The starting design is a 124-residue nanobody that sits with its CDR2 and CDR3 loops against a largely helical patch of the target, a HigA-family addiction module antidote protein from Enterobacterales. All structures and binding outcomes here come from computation, and none is measured.

Target sequence: MRTKKAEPSTVGEILNEEFLKPMNMSLCKLAELTGMSYSRIRKIIIHNDPISIKEALLLAEVFHTDPDFWINLQNVHHYWHQKCN

Starting nanobody: QVQLQESGGGLVQAGGSLRLSCAASGRTFSINNMGWFRQAPGKEREFVAAIFRKTGLTYDADSVKGRFAISRDNAKNTVYLQMNSLKPEDTAVYYCAAQTRPSGRFGPEEFDYWGQGTQVTVSS

This is the structural model for those sequences.
């Protein structure tokens, strides 16, 4: 059996599990704070749609992360899929 | 309030390995993001690695990427730092830290609780 880690978490998974749920923040509130549409936020969380650099910076501002936190998270997930093929 | 106690430090040859442990106790243990920092003499405390409480997502500083791995065992209330391919520049006091509110920043100011530190010395 491989000892390598399984597929890394997605942006949507981290956003929901490590930020929204612990903060008890609704998707509607996130939409209000970021200026993103509710529909777009659902696509990111539920469908793991890729985020843009602008969207990554909006999330970083709302959640007080480093500016590159969200885009790096996405890049790690993308890289994993390329290597594990 | 969380109390943190590091162990596992010591003297090791360059190229060697050590595993640090951080036992946590107190009122609210399992809800903390956890991290490791280090401080060499005359330098500022620097981020080494962090692990998120729910997903187990980890972040490593560039200086240790591929060599160090953070992990956690929630049943034992313990966080580990596996250090491989050690270099003399890894010599420092290593600190375990806990962050009680969500944050994606890993500066020392983002962590609420700190251990006393454990010395790691890497000889050439």
């Amino acid at each position: 059996m491989r000892t390598k880690k399984a597929e890394p978490s997605t942006v949507g998974e981290i956003l929901n599990e490590e930020f929204l749920k612990p903060m008890n923040m609704s998707l509607c509130k996130l939409a209000e704070l970021t200026g993103m549409s509710y529909s777009r936020i659902r696509k990111i969380i539920i469908h793991n749609d890729p985020i843009s650099i602008k969207e990554a910076l909006l999330l970083a501002e709302v959640f007080h992360t480093d500016p590159d936190f969200w885009i790096n998270l996405q890049n790690v997930h993308h890289y994993w899929h390329q290597k594990c093929n | 309030q969380v109390q943190l106690q590091e162990s596992g430090g010591g003297l090791v040859q360059a190229g060697g390995s050590l595993r640090l442990s951080c036992a946590a106790s107190g009122r609210t243990f399992s809800i903390n993001n956890m991290g490791w920092f280090r401080q060499a003499p005359g330098k500022e405390r620097e981020f080494v690695a962090a692990i998120f409480r729910k997903t187990g997502l980890t972040y490593d500083a560039d200086s240790v990427k591929g060599r160090f791995a953070i992990s956690r065992d929630n049943a034992k209330n313990t966080v580990y730092l596996q250090m491989n391919s050690l270099k003399p520049e890894d010599t420092a006091v290593y600190y375990c830290a806990a962050q009680t509110r969500p944050s994606g920043r890993f500066g020392p100011e983002e962590f609420d609780y700190w251990g006393q530190g454990t010395q790691v010395t890497v000889s050439s």

Numbering runs sequentially along each chain, with no antibody scheme applied. In CDR2, F52 rests on target E18, F19 and F69, while K54 and T55 hydrogen bond to target E18. Binder L57 covers target I14 and L73, and binder Y59 leans on target F69. In CDR3, P102 lies against target F19 and M23, and R105 hydrogen bonds to the backbone of target H64 and T65 and forms a salt bridge with D66. This design is the first baseline, and every substitution is in the binder.

Round 1 changes P to L at position 102, and predicted affinity decreases. The proline ring sits against target F19 and M23, whereas the leucine variant cannot be placed reliably. Leucine is also nonpolar, so proline's compact shape or its restraint on the loop probably matters.

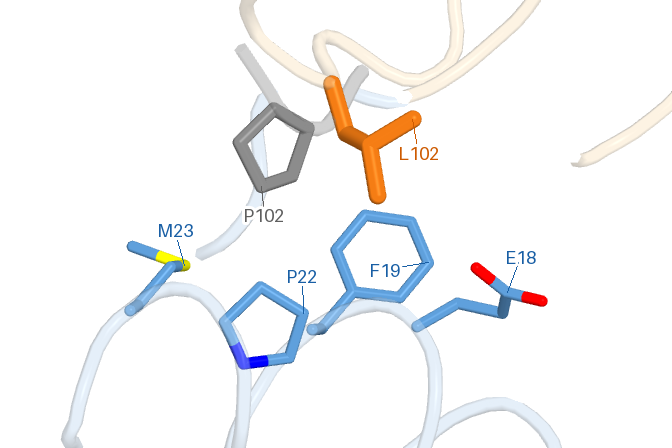
P to L at position 102, overlaid on the baseline pose, with the old side chain gray, the new one orange and target E18, F19, P22 and M23 blue. Throughout, dashed lines are the polar contacts of just the one model drawn; a bond that most other predictions lack is treated as absent in the text.

Round 2 combines R to G at position 53, T to A at position 55 and L to A at position 57. The calculation disfavors the set, and no dependable pose emerges. R53 only grazes the target, but alanine removes the T55 hydroxyl that bonds to target E18 and shortens the side chain covering target I14 and L73. The individual effects cannot be separated here.

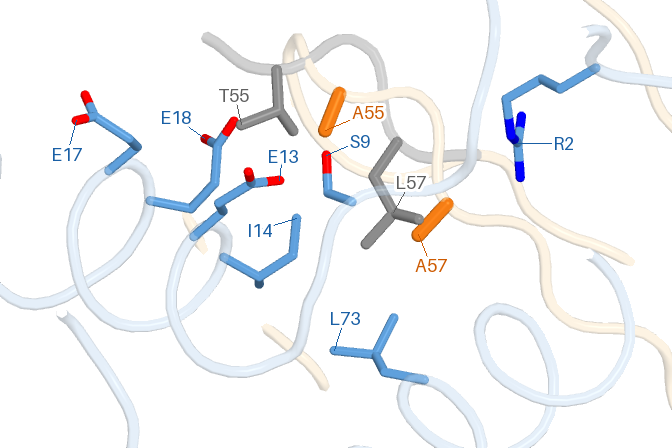
T to A at position 55 and L to A at position 57, near target I14, E17, E18 and L73.

In round 3, E to D at position 109 is predicted to be harmless, with no gain either. Neither acid keeps a lasting contact with the target, which fits the indifference to length. E109 stays.

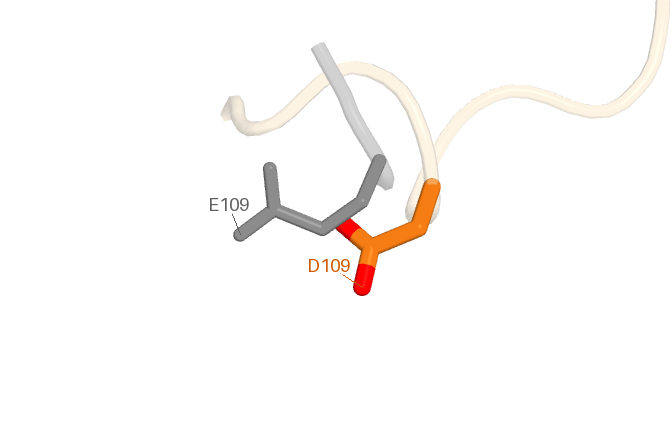
E to D at position 109, with no target residue close enough to draw.

Round 4 tries R to K at position 53, S to R at position 103 and G to E at position 104. The result is a much poorer predicted binder, with an uncertain placement. S103 and G104 both skim target F19 and H64 in the baseline, so large charged replacements may not fit there.

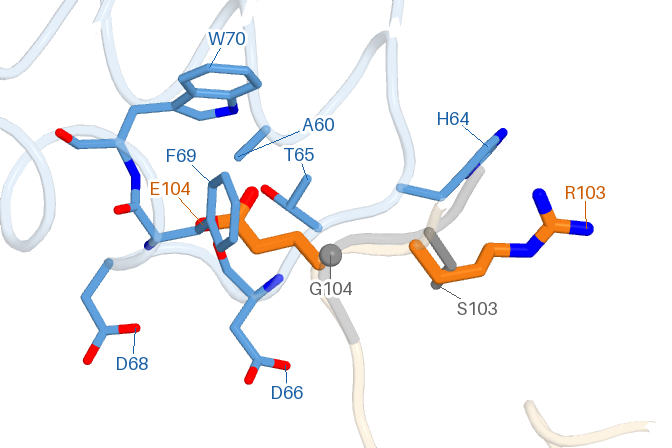
S to R at position 103 and G to E at position 104, overlaid on the baseline pose near target H64, T65, D66 and F69.

Round 5 takes G to E at position 104 alone, and predicted affinity decreases sharply. This substitution is enough to lose a reliable pose. Glycine lies close to target F19, H64, T65, D66 and F69, so glutamate plausibly crowds the site while bringing a negative charge toward D66.

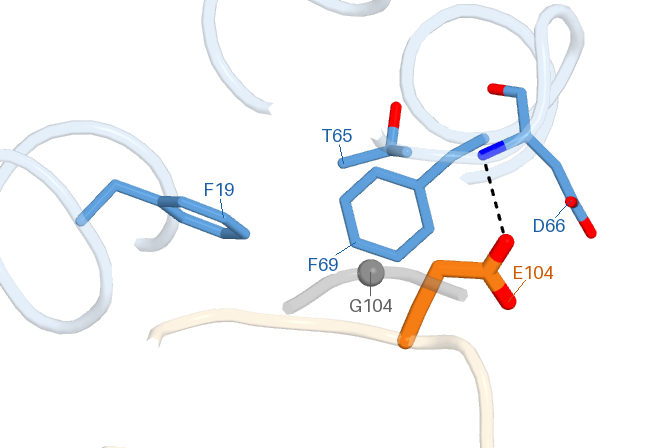
G to E at position 104, beside target F19, T65, D66 and F69.

In round 6, G to S at position 104 is predicted to be harmful. Glycine's light contacts give way to an unsettled pose even though serine is small and neutral. The position may lack room for a side chain, or need backbone angles that glycine adopts most easily.

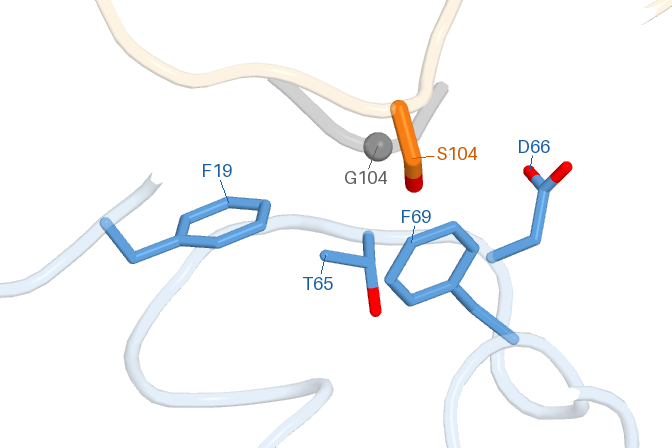
G to S at position 104, beside target F19, T65, D66 and F69.

Round 7, R to L at position 53, leaves predicted affinity about level. Arginine brushes target E18 and P22, and leucine brushes only E18. The positive charge apparently contributes little despite the nearby acid. The baseline is unchanged.

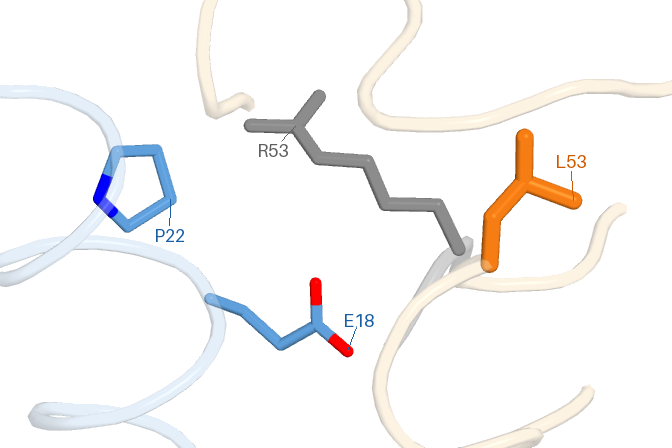
R to L at position 53, near target E18 and P22.

Round 8 changes G to I at position 104, which the calculation disfavors. Glycine's close approach to the target loop at H64 to D66 is replaced by no trustworthy pose. Acidic, polar and hydrophobic replacements all fall short, suggesting a need for glycine itself, with charge a possible extra penalty for glutamate.

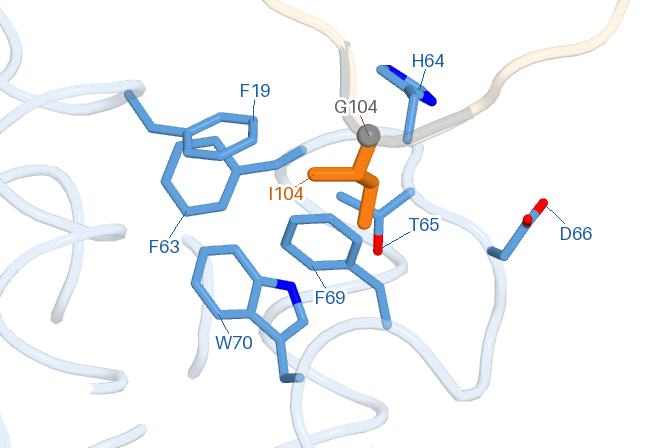
G to I at position 104, overlaid on the baseline pose among target F19, H64, T65, D66 and F69.

In round 9, L to M at position 57 is predicted to be neutral. Methionine keeps leucine's contacts with target I14 and L73 and extends to P8 and S9. Elsewhere, binder N32 gains a hydrogen bond to the backbone of target E18, while binder F52 loses its packing against target F19. These shifts may cancel, and the substitution is not kept.

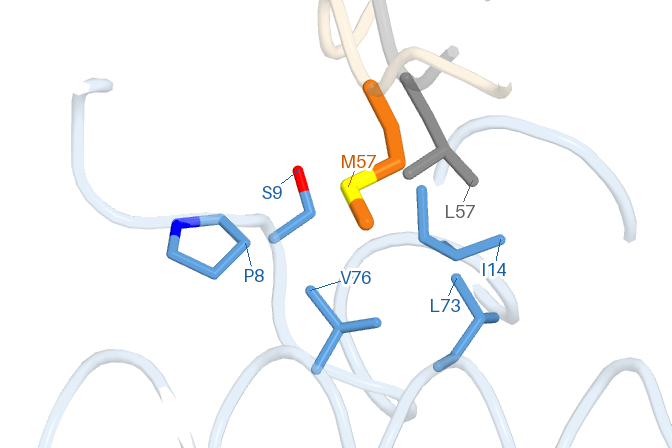
L to M at position 57, near target P8, S9, I14 and L73.

Round 10 brings together Y to L at position 59, P to M at position 102 and G to A at position 104, and is strongly disfavored by the calculation. The variant has no convincing placement. It gives up the aromatic ring on target F69, the proline on target F19 and M23, and the sensitive glycine, any of which could contribute.

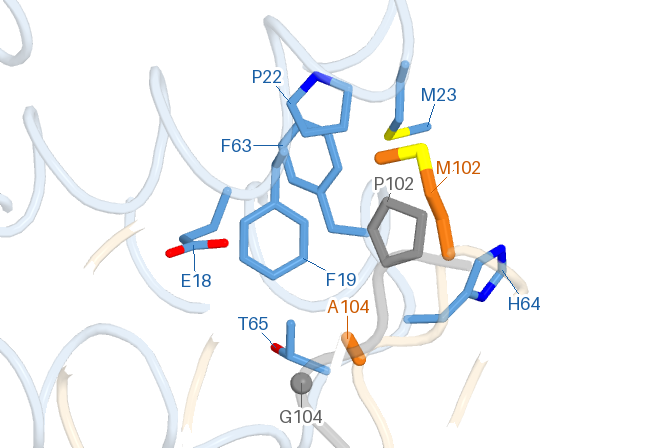
P to M at position 102 and G to A at position 104, overlaid on the baseline pose near target F19, M23, H64 and T65.

Round 11 changes R to G at position 53, and predicted affinity increases. The faint contact with target E18 remains and that with P22 disappears, so contacts do not explain the gain. Glycine may let CDR2 settle more comfortably. G53 enters the baseline, and the loss in round 2 now points toward the alanines.

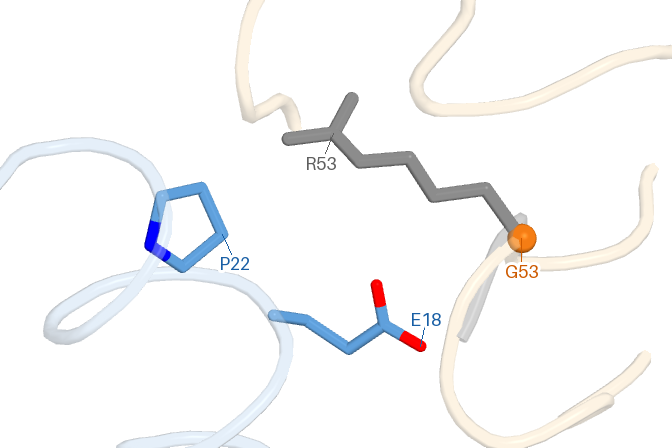
R to G at position 53, near target E18 and P22.

In round 12, K to I at position 54 gives a poorer predicted binder. Both residues lie against target E17 and E18 and keep the backbone hydrogen bond to E18, so the contacts offer no explanation. Losing a positive charge beside these acids is one possible cost.

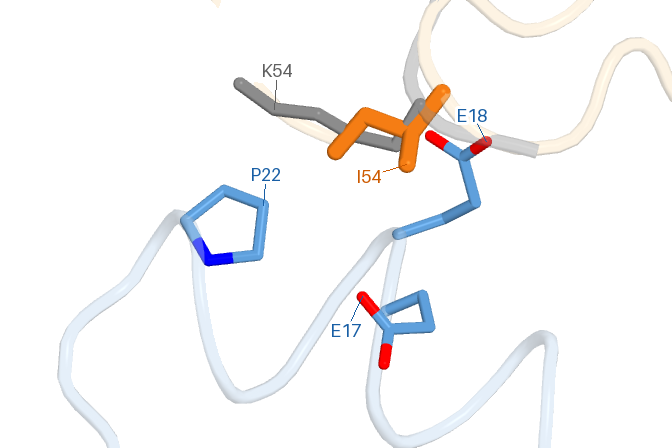
K to I at position 54, beside target E17, E18 and P22.

Round 13 combines N to I at position 33, K to I at position 54 and L to A at position 57. Predicted affinity is essentially unchanged, and the baseline stands. Position 33 loses its slight touch on target E18, I54 retains lysine's contacts, and A57 keeps target I14 but releases L73. Binder Y59 picks up target L73 and N72, hydrogen bonding to the latter. Possibly offsetting this, binder T55 leaves target E13 and I14, and binder P102 leaves target M23.

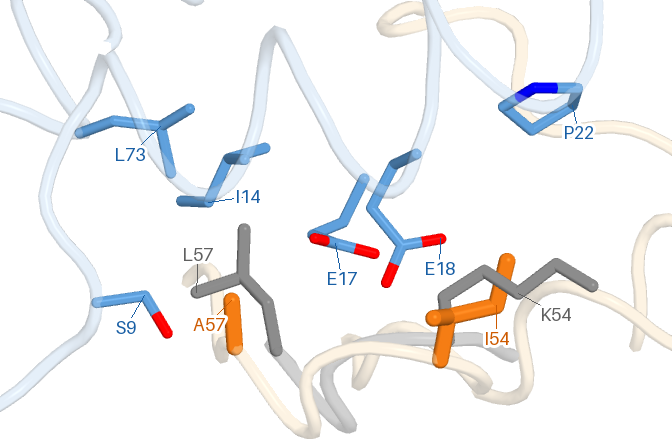
K to I at position 54 and L to A at position 57, near target I14, E17, E18 and L73.

Round 14 combines K to I at position 54, L to A at position 57 and Q to L at position 99. The calculation favors the set, and all three join the baseline. I54 again preserves lysine's contacts, A57 retains only target I14, and position 99 has no steady contact before or after. Binder F106 now meets target F69, while binder T55 loses target E13 and binder R105 loses its hydrogen bond to target H64. Comparison with round 13 suggests that L99 helps indirectly, perhaps by shaping CDR3, but no variant isolates it.

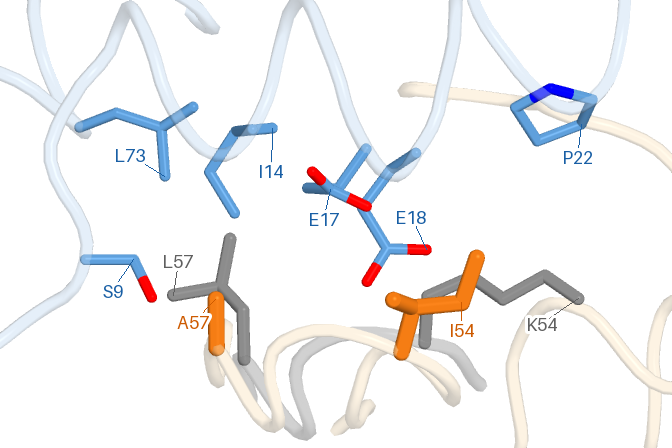
K to I at position 54 and L to A at position 57, with target S9, I14, E17, E18, P22 and L73.

In round 15, T to Y at position 55 is predicted to be very harmful. Threonine nestles against target I14, E17 and E18, bonding to E18 through both backbone and side chain. The tyrosine variant finds no reliable pose, probably because the ring is too large and carries its hydroxyl too far out.

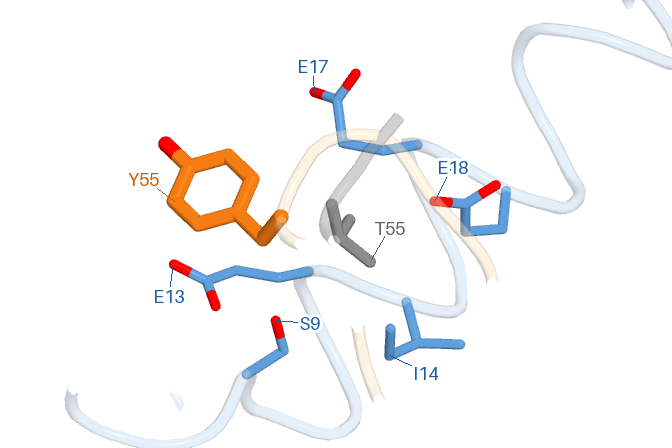
T to Y at position 55, overlaid on the baseline pose near target E13, I14, E17 and E18.

Round 16 makes F to Y at position 52, A to V at position 57 and F to L at position 106. Predicted affinity decreases steeply, and the placement becomes uncertain. Both baseline phenylalanines touch target F69, with F52 also on target E18 and F19, while A57 touches target I14. A buried hydroxyl, a branched side chain or a lost ring could each disturb this packing.

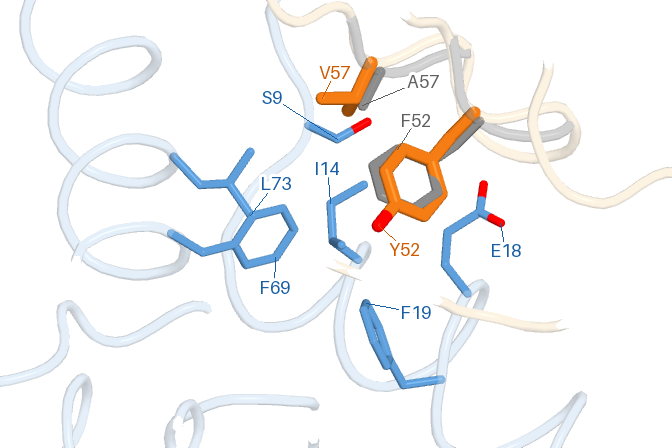
F to Y at position 52 and A to V at position 57, near target I14, E18, F19 and F69.

Round 17 changes N to I at position 33 and yields a better predicted binder, so I33 is kept. Neither residue holds a steady contact with the target, which leaves the gain without a direct explanation. An effect on how the binder's loops pack together is possible.

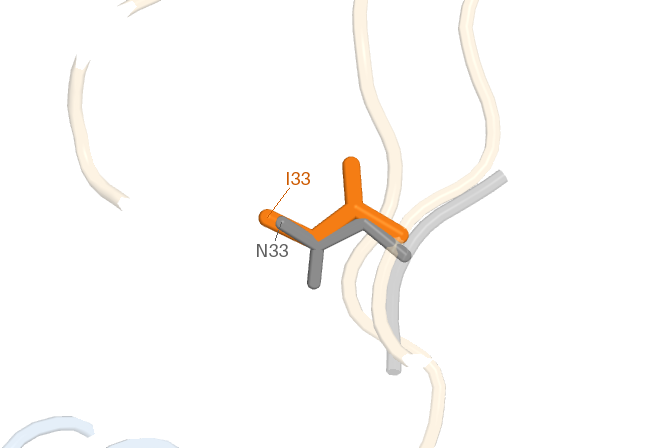
N to I at position 33, with no target residue near enough to show.

The round 17 design is the best overall, carrying I33, G53, I54, A57 and L99. It is a far better predicted binder than the start, although confidence in its modelled interface is only moderate.

Final nanobody: QVQLQESGGGLVQAGGSLRLSCAASGRTFSINIMGWFRQAPGKEREFVAAIFGITGATYDADSVKGRFAISRDNAKNTVYLQMNSLKPEDTAVYYCAALTRPSGRFGPEEFDYWGQGTQVTVSS

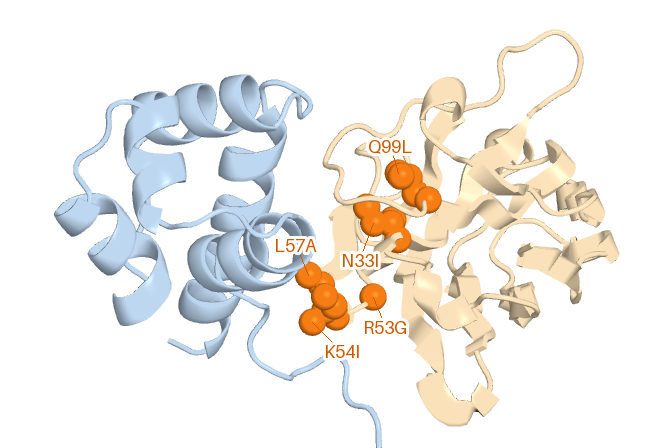
The whole final complex, with the target pale blue, the binder pale orange and side chains that differ from the start as orange spheres.

The predictions favor a binder that hydrogen bonds to target E18 and surrounds target F69 with aromatic rings. The backbone at binder positions 54 and 55 and the small hydroxyl side chain of T55 hold E18. Binder F52, Y59 and F106 supply the rings, with Y59 also reaching target L73 and bonding to target N72. In this setting, alanine at 57 is enough against target I14. In CDR3, the calculation prefers proline at 102 against target F19, P22 and M23, and glycine at 104, whose backbone bonds to that of target D66. Binder R105 rests on target T65 without its original salt bridge.

The favored design also has glycine at 53 and hydrophobic residues at 33 and 99, all with little or no target contact, while isoleucine at 54 is favored only in combination. The predictions argue against any side chain at 104, especially an acidic one, against a bulky ring at 55, and against trading the proline at 102 for a longer hydrophobic residue.